Student: The target is a bacterial ArsR family transcriptional regulator. The site mixes leucine-rich patches with exposed backbone and several arginines. How does one small binder suit greasy, polar and charged surfaces at once?

Target: MPTSEAVAYAELAVIDDPVVAAALLDPKRALVLSALQESGSATTVAAAIGLTRQQVNYHLRVLEAQGLAVEVGTRQRRGLTERVVRATARGYVVSPAVLGTLGADPRRMDRLSARYLIALAARVVREVAALMRAADGAGKQLPTLSLDTDLRFATPADRAAFTAELAESLRMLAAKYHDEGSPTGRWHRVLVAAYPKPPEEE

Starting minibinder, 74 residues: MEEVREIVEELASKYDFYAEIVEASYDEDGDVKIVPVYVFYDDLENAKKVFREIVEYLESIGVKPPIILLPLID

Folding the sequences together gives this model.
């Protein structure tokens, strides 16, 4: 039976420290954390997810240092003491305030960037579909802007320069036109995306 | 890997959010065993509300959290 001391195990923990948030984004570490939902040792976790005990211990050190896992006991096995560790929460929410600092690691940024692009696209589909239904029901139009073009860059450096210039242009336009204090202005969602064109089939 | 894709598609359809399984562990029979899930959210309070439903769904199919909720920023 859980006690009031089980308060260290939360249903949902909010993460507002970018170092802690970054620790959650390593896929192998997320597997280790999942294996700790019902507690575990380096030995049992290694067996469960197919890593070595050394790899698991590395991830455990990071998780414990960041408050994502905690030692909850020990057990004896063949005369050796094993640490028993548990995740501190069933789920974790990364605060919006820390998102911008998560991009400091280029390897993490590549994978995170693609996930965010997919998530943003899914949001567009969901929101525009709902807006269309509402507009049809009210007999109103739904104004949108769609720009679609293909570009070929001579070098990776040219692609990077293009991306930087596009981002700065959007920032400048936002600075020029955004009026958060307008009593009558309407919020608009603006998304800009670029990605390598998939290879053509056949 | 198709089981992972099916779980992601079911989560996306059922909860009207984008969700991604980042990595999966499989048991000896090839069934999904341990799955960290990333869920992208617009609204933190709404995300907390949906979180319980997602956990119940995943547990009903034998998949263990954690669930990591990542914000979509304007």
């Amino acid at each position: 039976m859980p006690t009031s001391e089980a308060v260290a195990y939360a249903e949902l923990a909010v993460i507002d420290d970018p170092v802690v948030a970054a620790a959650l984004l390593d896929p192998k570490r997320a597997l280790v954390l999942s294996a700790l939902q019902e507690s575990g040792s380096a030995t049992t976790v290694a067996a469960a997810i197919g890593l070595t005990r050394q790899q698991v211990n590395y991830h455990l050190r990071v998780l414990e240092a960041q408050g994502l896992a905690v030692e909850v006991g020990t057990r004896q096995r063949r005369g050796l003491t094993e640490r028993v560790v548990r995740a501190t929460a069933r789920g974790y929410v990364v605060s919006p305030a820390v998102l911008g600092t998560l991009g400091a690691d280029p390897r993490r940024m590549d994978r995170l960037s693609a996930r965010y692009l997919i998530a943003l696209a899914a949001r567009v589909v969901r929101e525009v579909a709902a807006l269309m239904r509402a507009a049809d029901g009210a007999g109103k139009q739904l104004p949108t802007l769609s720009l679609d073009t293909d570009l070929r860059f001579a070098t990776p450096a040219d692609r990077a320069a293009f991306t930087a210039e596009l981002a700065e242009s959007l920032r400048m336009l936002a600075a020029k036109y955004h009026d958060e204090g307008s009593p009558t202005g309407r919020w608009h969602r603006v998304l800009v995306a670029a990605y390598p064109k998939p290879p053509e089939e056949e | 890997m198709e089981e992972v894709r099916e779980i992601v598609e079911e989560l996306a359809s059922k909860y009207d959010f984008y969700a991604e399984i980042v990595e999966a562990s499989y048991d000896e029979d090839g069934d999904v065993k341990i799955v960290p899930v990333y869920v992208f959210y617009d609204d933190l309070e709404n995300a907390k509300k949906v979180f319980r439903e997602i956990v119940e769904y995943l547990e009903s199919i034998g998949v263990k959290p954690p669930i990591i909720l990542l914000p979509l920023i304007d």

Tutor: We can judge each substitution against the best design so far. All structures and binding outcomes here are computed, not measured.

Student: Binder E20, in the first strand, forms a salt bridge with target R115. If the binder carried E20Y, would binding get stronger?

Tutor: No, it is predicted to stay about the same, so E20 remains. Tyrosine still lies against R115, which suggests that this contact can do without the charge pairing.

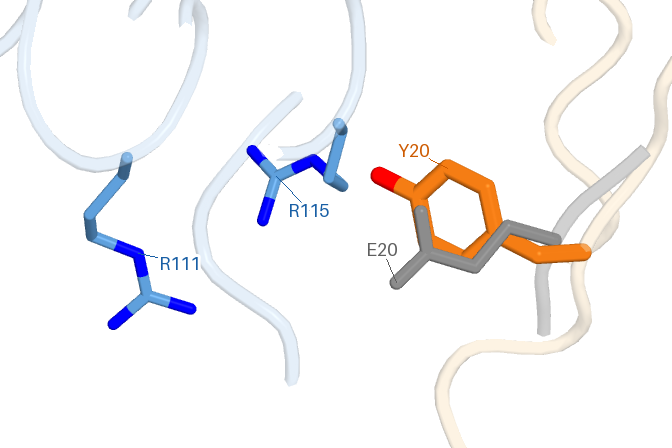
E20Y near target R111 and R115, with the old side chain gray, the new one orange and target residues blue. The close-ups each come from a single predicted structure, whose polar contacts are dashed; the description keeps to bonds found in a majority of the models.

Student: Binder V55, in the second helix, touches target R90. Is binding better after V55L, or not?

Tutor: Better, by prediction, and V55L is carried forward. Leucine also touches R90. Binder I67 gains a backbone hydrogen bond with that arginine, while binder Y38 loses its bond to target L25. The longer side chain may seat this edge of the interface better.

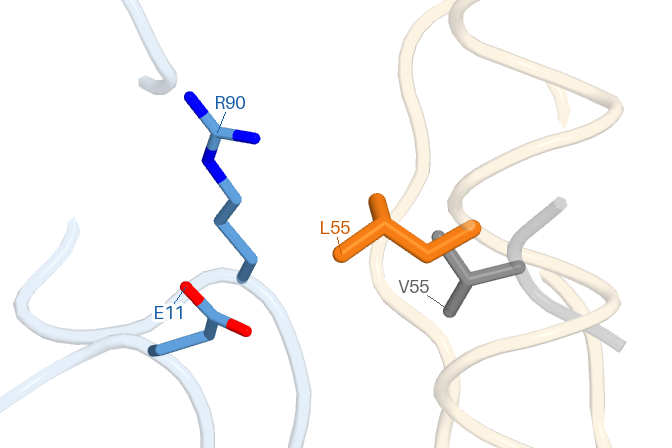
V55L beside target E11 and R90.

Student: Binder E59, on the same helix, pairs with the charge of target R90. I'm tempted to drop E59D from the panel. Would I miss a better binder?

Tutor: No, drop it; predicted binding declines. Aspartate keeps the salt bridge, though perhaps its shorter reach makes the geometry poorer. The backbone of binder P65 also loses a hydrogen bond to target S34.

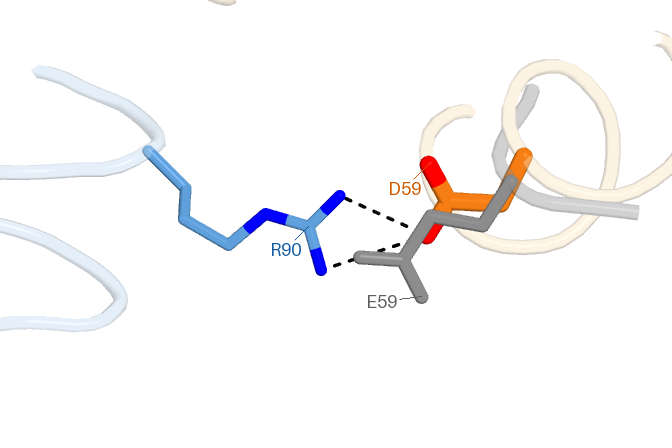
E59D beside target R90.

Student: Binder loop residue D16 rests on target R126 and bonds to it through its backbone, while binder E20 pairs with target R115. Would D16L+E20R strengthen binding?

Tutor: No, it is predicted to weaken greatly. L16 touches R126 without the hydrogen bond, and R20 finds no stable partner. Repulsion from R115 is plausible, but either substitution could be responsible.

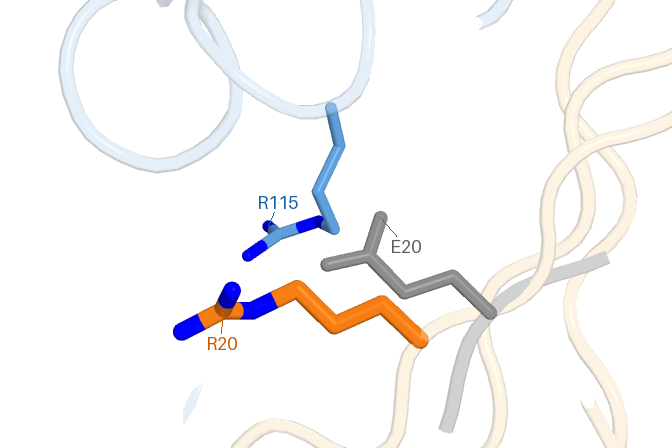
E20R near target R115.

Student: Binder Y38, in the second strand, hydrogen-bonds to the backbone of target L24. Binder P66, in the third, touches target L33, S34 and Y92. Is binding better after Y38F+P66V, or not?

Tutor: Better in the predictions, so both join V55L. V66 keeps those neighbors and adds a backbone hydrogen bond to target S34, while F38 only grazes target L24, L25, A30 and R115. Valine has the backbone NH that proline lacks, and losing a hydroxyl may suit greasy surroundings, but the credit can't be divided.

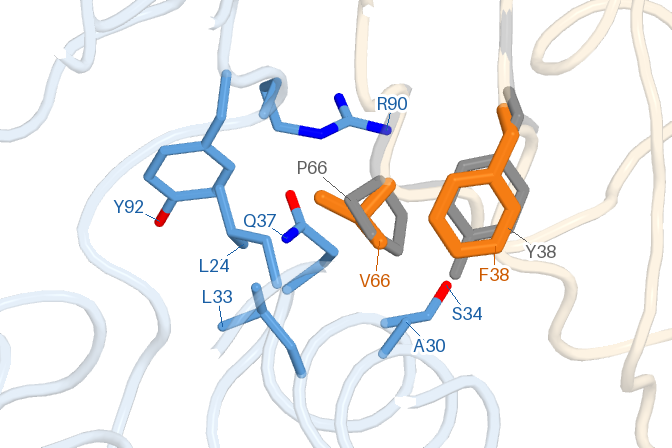
Y38F+P66V among target L24, A30, L33, S34 and Y92.

Student: Binder Y41, in the second strand, touches target V93 and hydrogen-bonds to the backbone of target V94. Binder I68, in the third, meets target L24. Would skipping Y41F+I68K mean missing a better binder?

Tutor: No, skip it; predicted binding falls sharply. This variant has no reliably modelled position on the target, so contacts can't explain it. Removing a bonding hydroxyl and putting a charge beside leucine are both suspects.

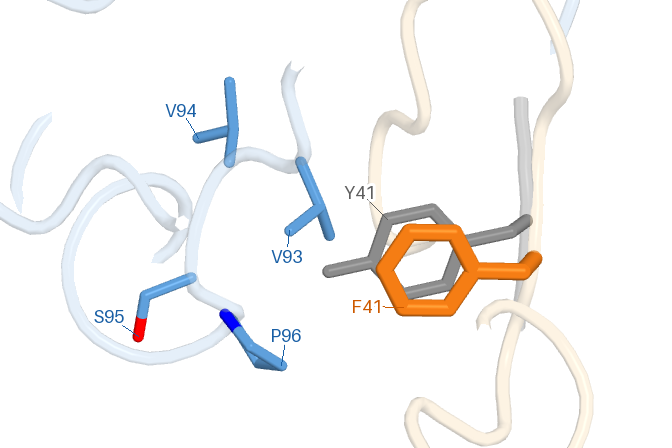
Y41F with target V93, V94, S95 and P96.

Student: Binder loop residue S25 hydrogen-bonds to the backbone of target A48 and touches target I49. With S25D, would binding get stronger?

Tutor: No, it is expected to become much weaker. The bond disappears, and aspartate merely brushes I49. Serine can donate a hydrogen bond to a backbone carbonyl, whereas charged aspartate cannot, which probably explains the loss.

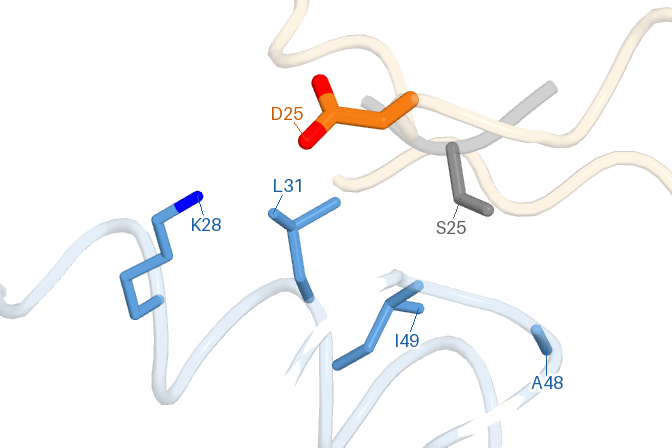
S25D near target K28, L31, A48 and I49.

Student: What about Y41F alone, where the binder's tyrosine meets target V93 and V94? Is binding better, or not?

Tutor: Not better. It's predicted to be worse. The ring still rests on V93, but the hydrogen bond to the V94 backbone is gone. Since only the hydroxyl is removed, that bond appears useful.

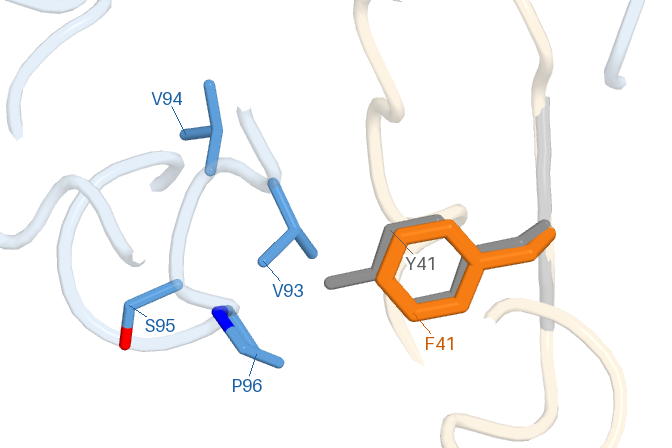
Y41F beside target V93, V94, S95 and P96.

Student: Binder I67, in the third strand, pairs backbone to backbone with target R90 and Y92. I'm tempted to drop I67Y. Would I lose a better binder?

Tutor: No, drop it; computed binding declines steeply, and no dependable bound arrangement emerges. One guess is that the bulky ring cannot fit while the two backbones stay paired.

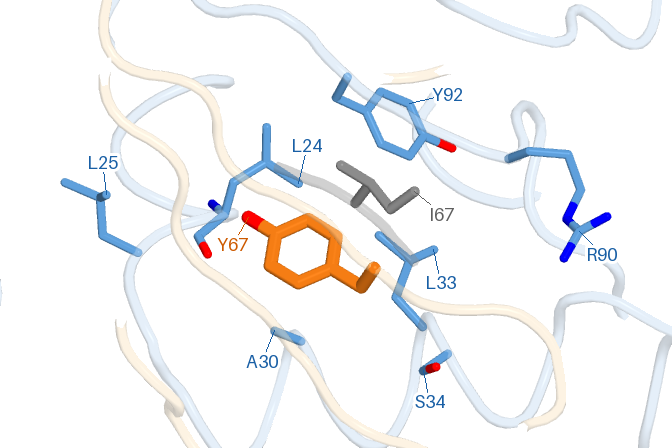
I67Y laid onto the earlier design's pose, near target L24, L33, R90 and Y92.

Student: Binder F51, in the second helix, lies against target E11, L12, R90 and G91. If the binder carried F51N, would it bind more strongly?

Tutor: No, predicted binding weakens instead. Asparagine hardly reaches L12 and G91, and binder I67 loses its backbone bond with target R90. A small polar side chain probably covers this patch poorly.

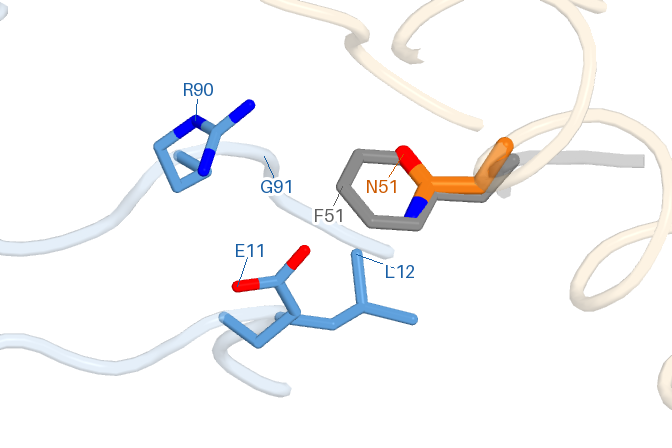
F51N facing target E11, L12, R90 and G91.

Student: F51L+K64R changes that same phenylalanine along with binder K64, a loop residue whose backbone bonds to target S34. Is binding better, or not?

Tutor: Not better; the prediction is about unchanged, and neither is kept. L51 retains only target L12. R64 keeps the S34 bond and reaches target A35, Q37 and E38, bonding to the A35 backbone and forming a salt bridge with E38. Leucine may be an adequate substitute, or arginine's gains may offset its losses.

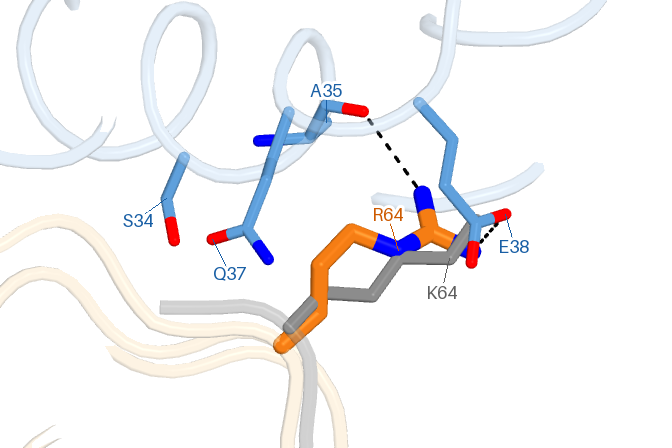
K64R beside target S34, A35, Q37 and E38.

Student: Binder P71 ends the third strand, nestled among target V94, P96 and L99. Would leaving out P71N cost me a better binder?

Tutor: No, leave it out; modelled binding is far worse. Asparagine keeps only the P96 contact, and binder Y41 loses its bond to target V94. Proline likely supplies both a nonpolar surface and a rigid backbone shape that suit this spot.

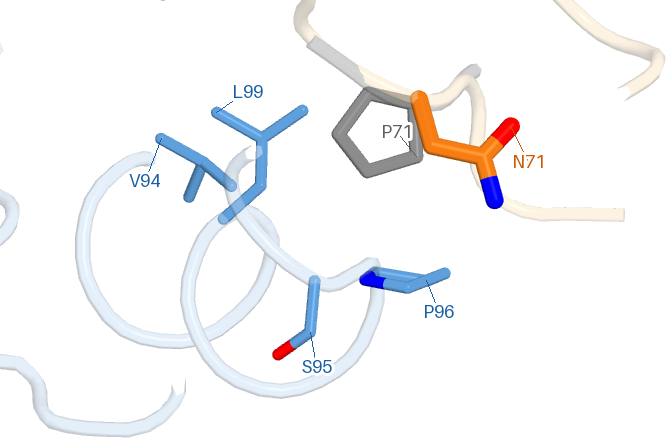
P71N near target V94, S95, P96 and L99.

Student: Binder loop residue P65 only skims target S34, Q37 and R90. Would P65T make binding stronger?

Tutor: Yes, it is predicted to get stronger, and P65T joins the best design so far. Threonine skims the same residues, so local contacts don't explain the gain. Elsewhere, binder D16 regains its backbone bond to target R126 and binder F38 settles against target A30, while binder K64 loses its bond to target S34. Perhaps a freer loop lets the interface adjust.

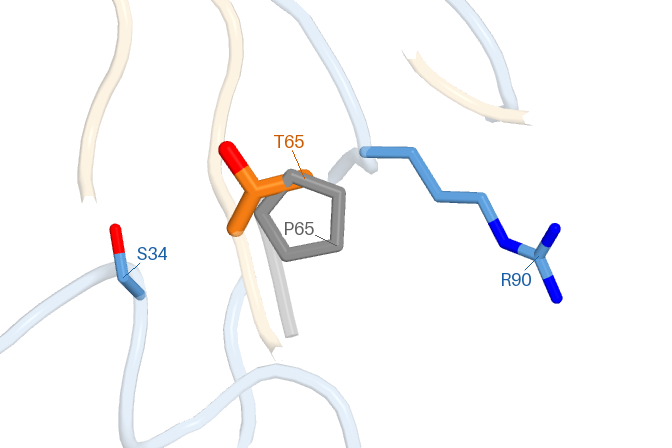
P65T near target S34 and R90.

Student: Binder I67 pairs with the backbone of target R90 and Y92. Binder loop residue I73 touches target L99, and its backbone bonds to target Y116. Is binding better after I67T+I73H, or not?

Tutor: Not better; it's predicted to be about the same, so both isoleucines stay. T67 preserves the pairing. H73 loses L99, keeps the Y116 bond and adds a backbone bond to target R123. Threonine, compact and branched like isoleucine, may suit the strand where tyrosine doesn't, although the two substitutions could mask each other.

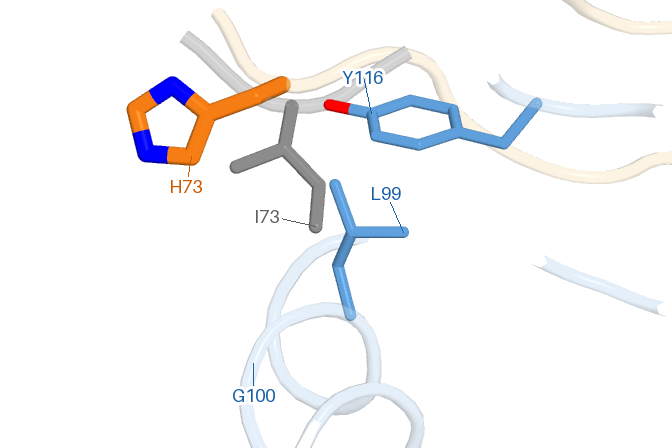
I73H near target L99, G100 and Y116.

Student: Binder Y41 still rests on target V93 and bonds to target V94. I'm tempted to drop Y41Q. Would I miss a better binder?

Tutor: No, drop it; expected binding falls a long way. Glutamine abandons both contacts and hydrogen-bonds to target R126, and the binder shifts on the target. Together with Y41F, this suggests that the ring matters both for packing and for placing the hydroxyl.

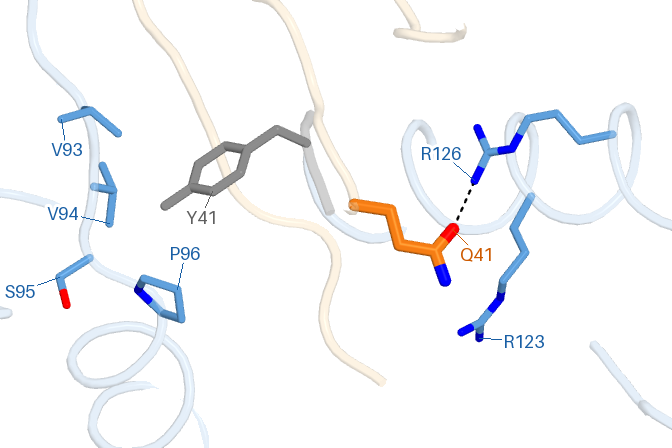
Y41Q with target V93, V94, R123 and R126.

Student: Binder I68 sits against target L24. If the binder carried I68K with Y41 left intact, would binding get stronger?

Tutor: No, it is predicted to weaken greatly. Lysine still touches L24, so the likely cost is burying a charge against a hydrophobic surface. That could also account for much of the loss with Y41F+I68K.

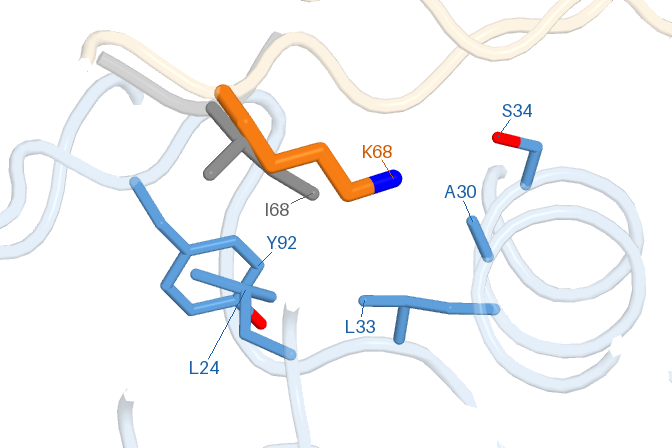
I68K among target L24, A30, L33, S34 and Y92.

Student: Which design comes out best overall?

Tutor: The one carrying Y38F+V55L+P65T+P66V. It is predicted to bind far better than the starting design, and its interface is modelled with confidence.

Final sequence: MEEVREIVEELASKYDFYAEIVEASYDEDGDVKIVPVFVFYDDLENAKKVFREILEYLESIGVKTVIILLPLID

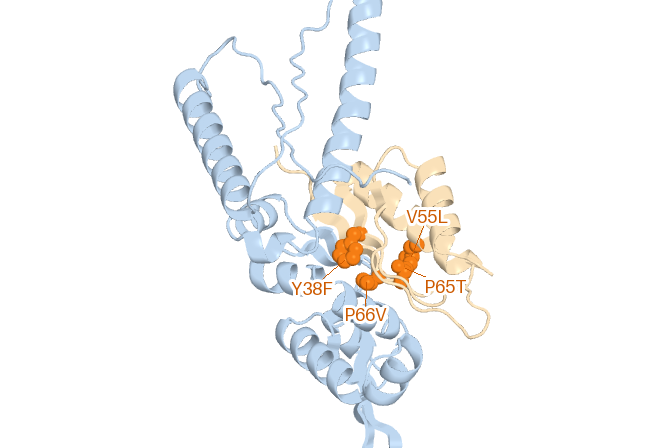
The whole final complex, with the target pale blue, the binder pale orange and side chains that differ from the start as orange spheres.

Student: So what does this target want from a binder?

Tutor: The predictions favor a strand that pairs with the target's backbone, through binder I67 and L69 against target R90, Y92 and V94. Around it they favor nonpolar side chains: binder V66, I68, L70 and P71 along the strand, and F51 and L55 on the helix. Binder Y18, F38, F40 and L72 cover the target helix running from R115 to R123, though none is tested alone.

For polar contacts, they favor hydroxyls at binder Y41 and S25 to meet the target's backbone, and glutamate's reach at binder position 59 toward target R90. Proline depends on its setting: the binder does better with threonine at 65, and with valine at 66 alongside F38, but with proline kept at 71.

They argue against a positive charge at binder position 68, aspartate at 25, a bulky ring at 67, small polar replacements at 51 or 71, the pair D16L+E20R, and giving up either the ring or the hydroxyl of Y41.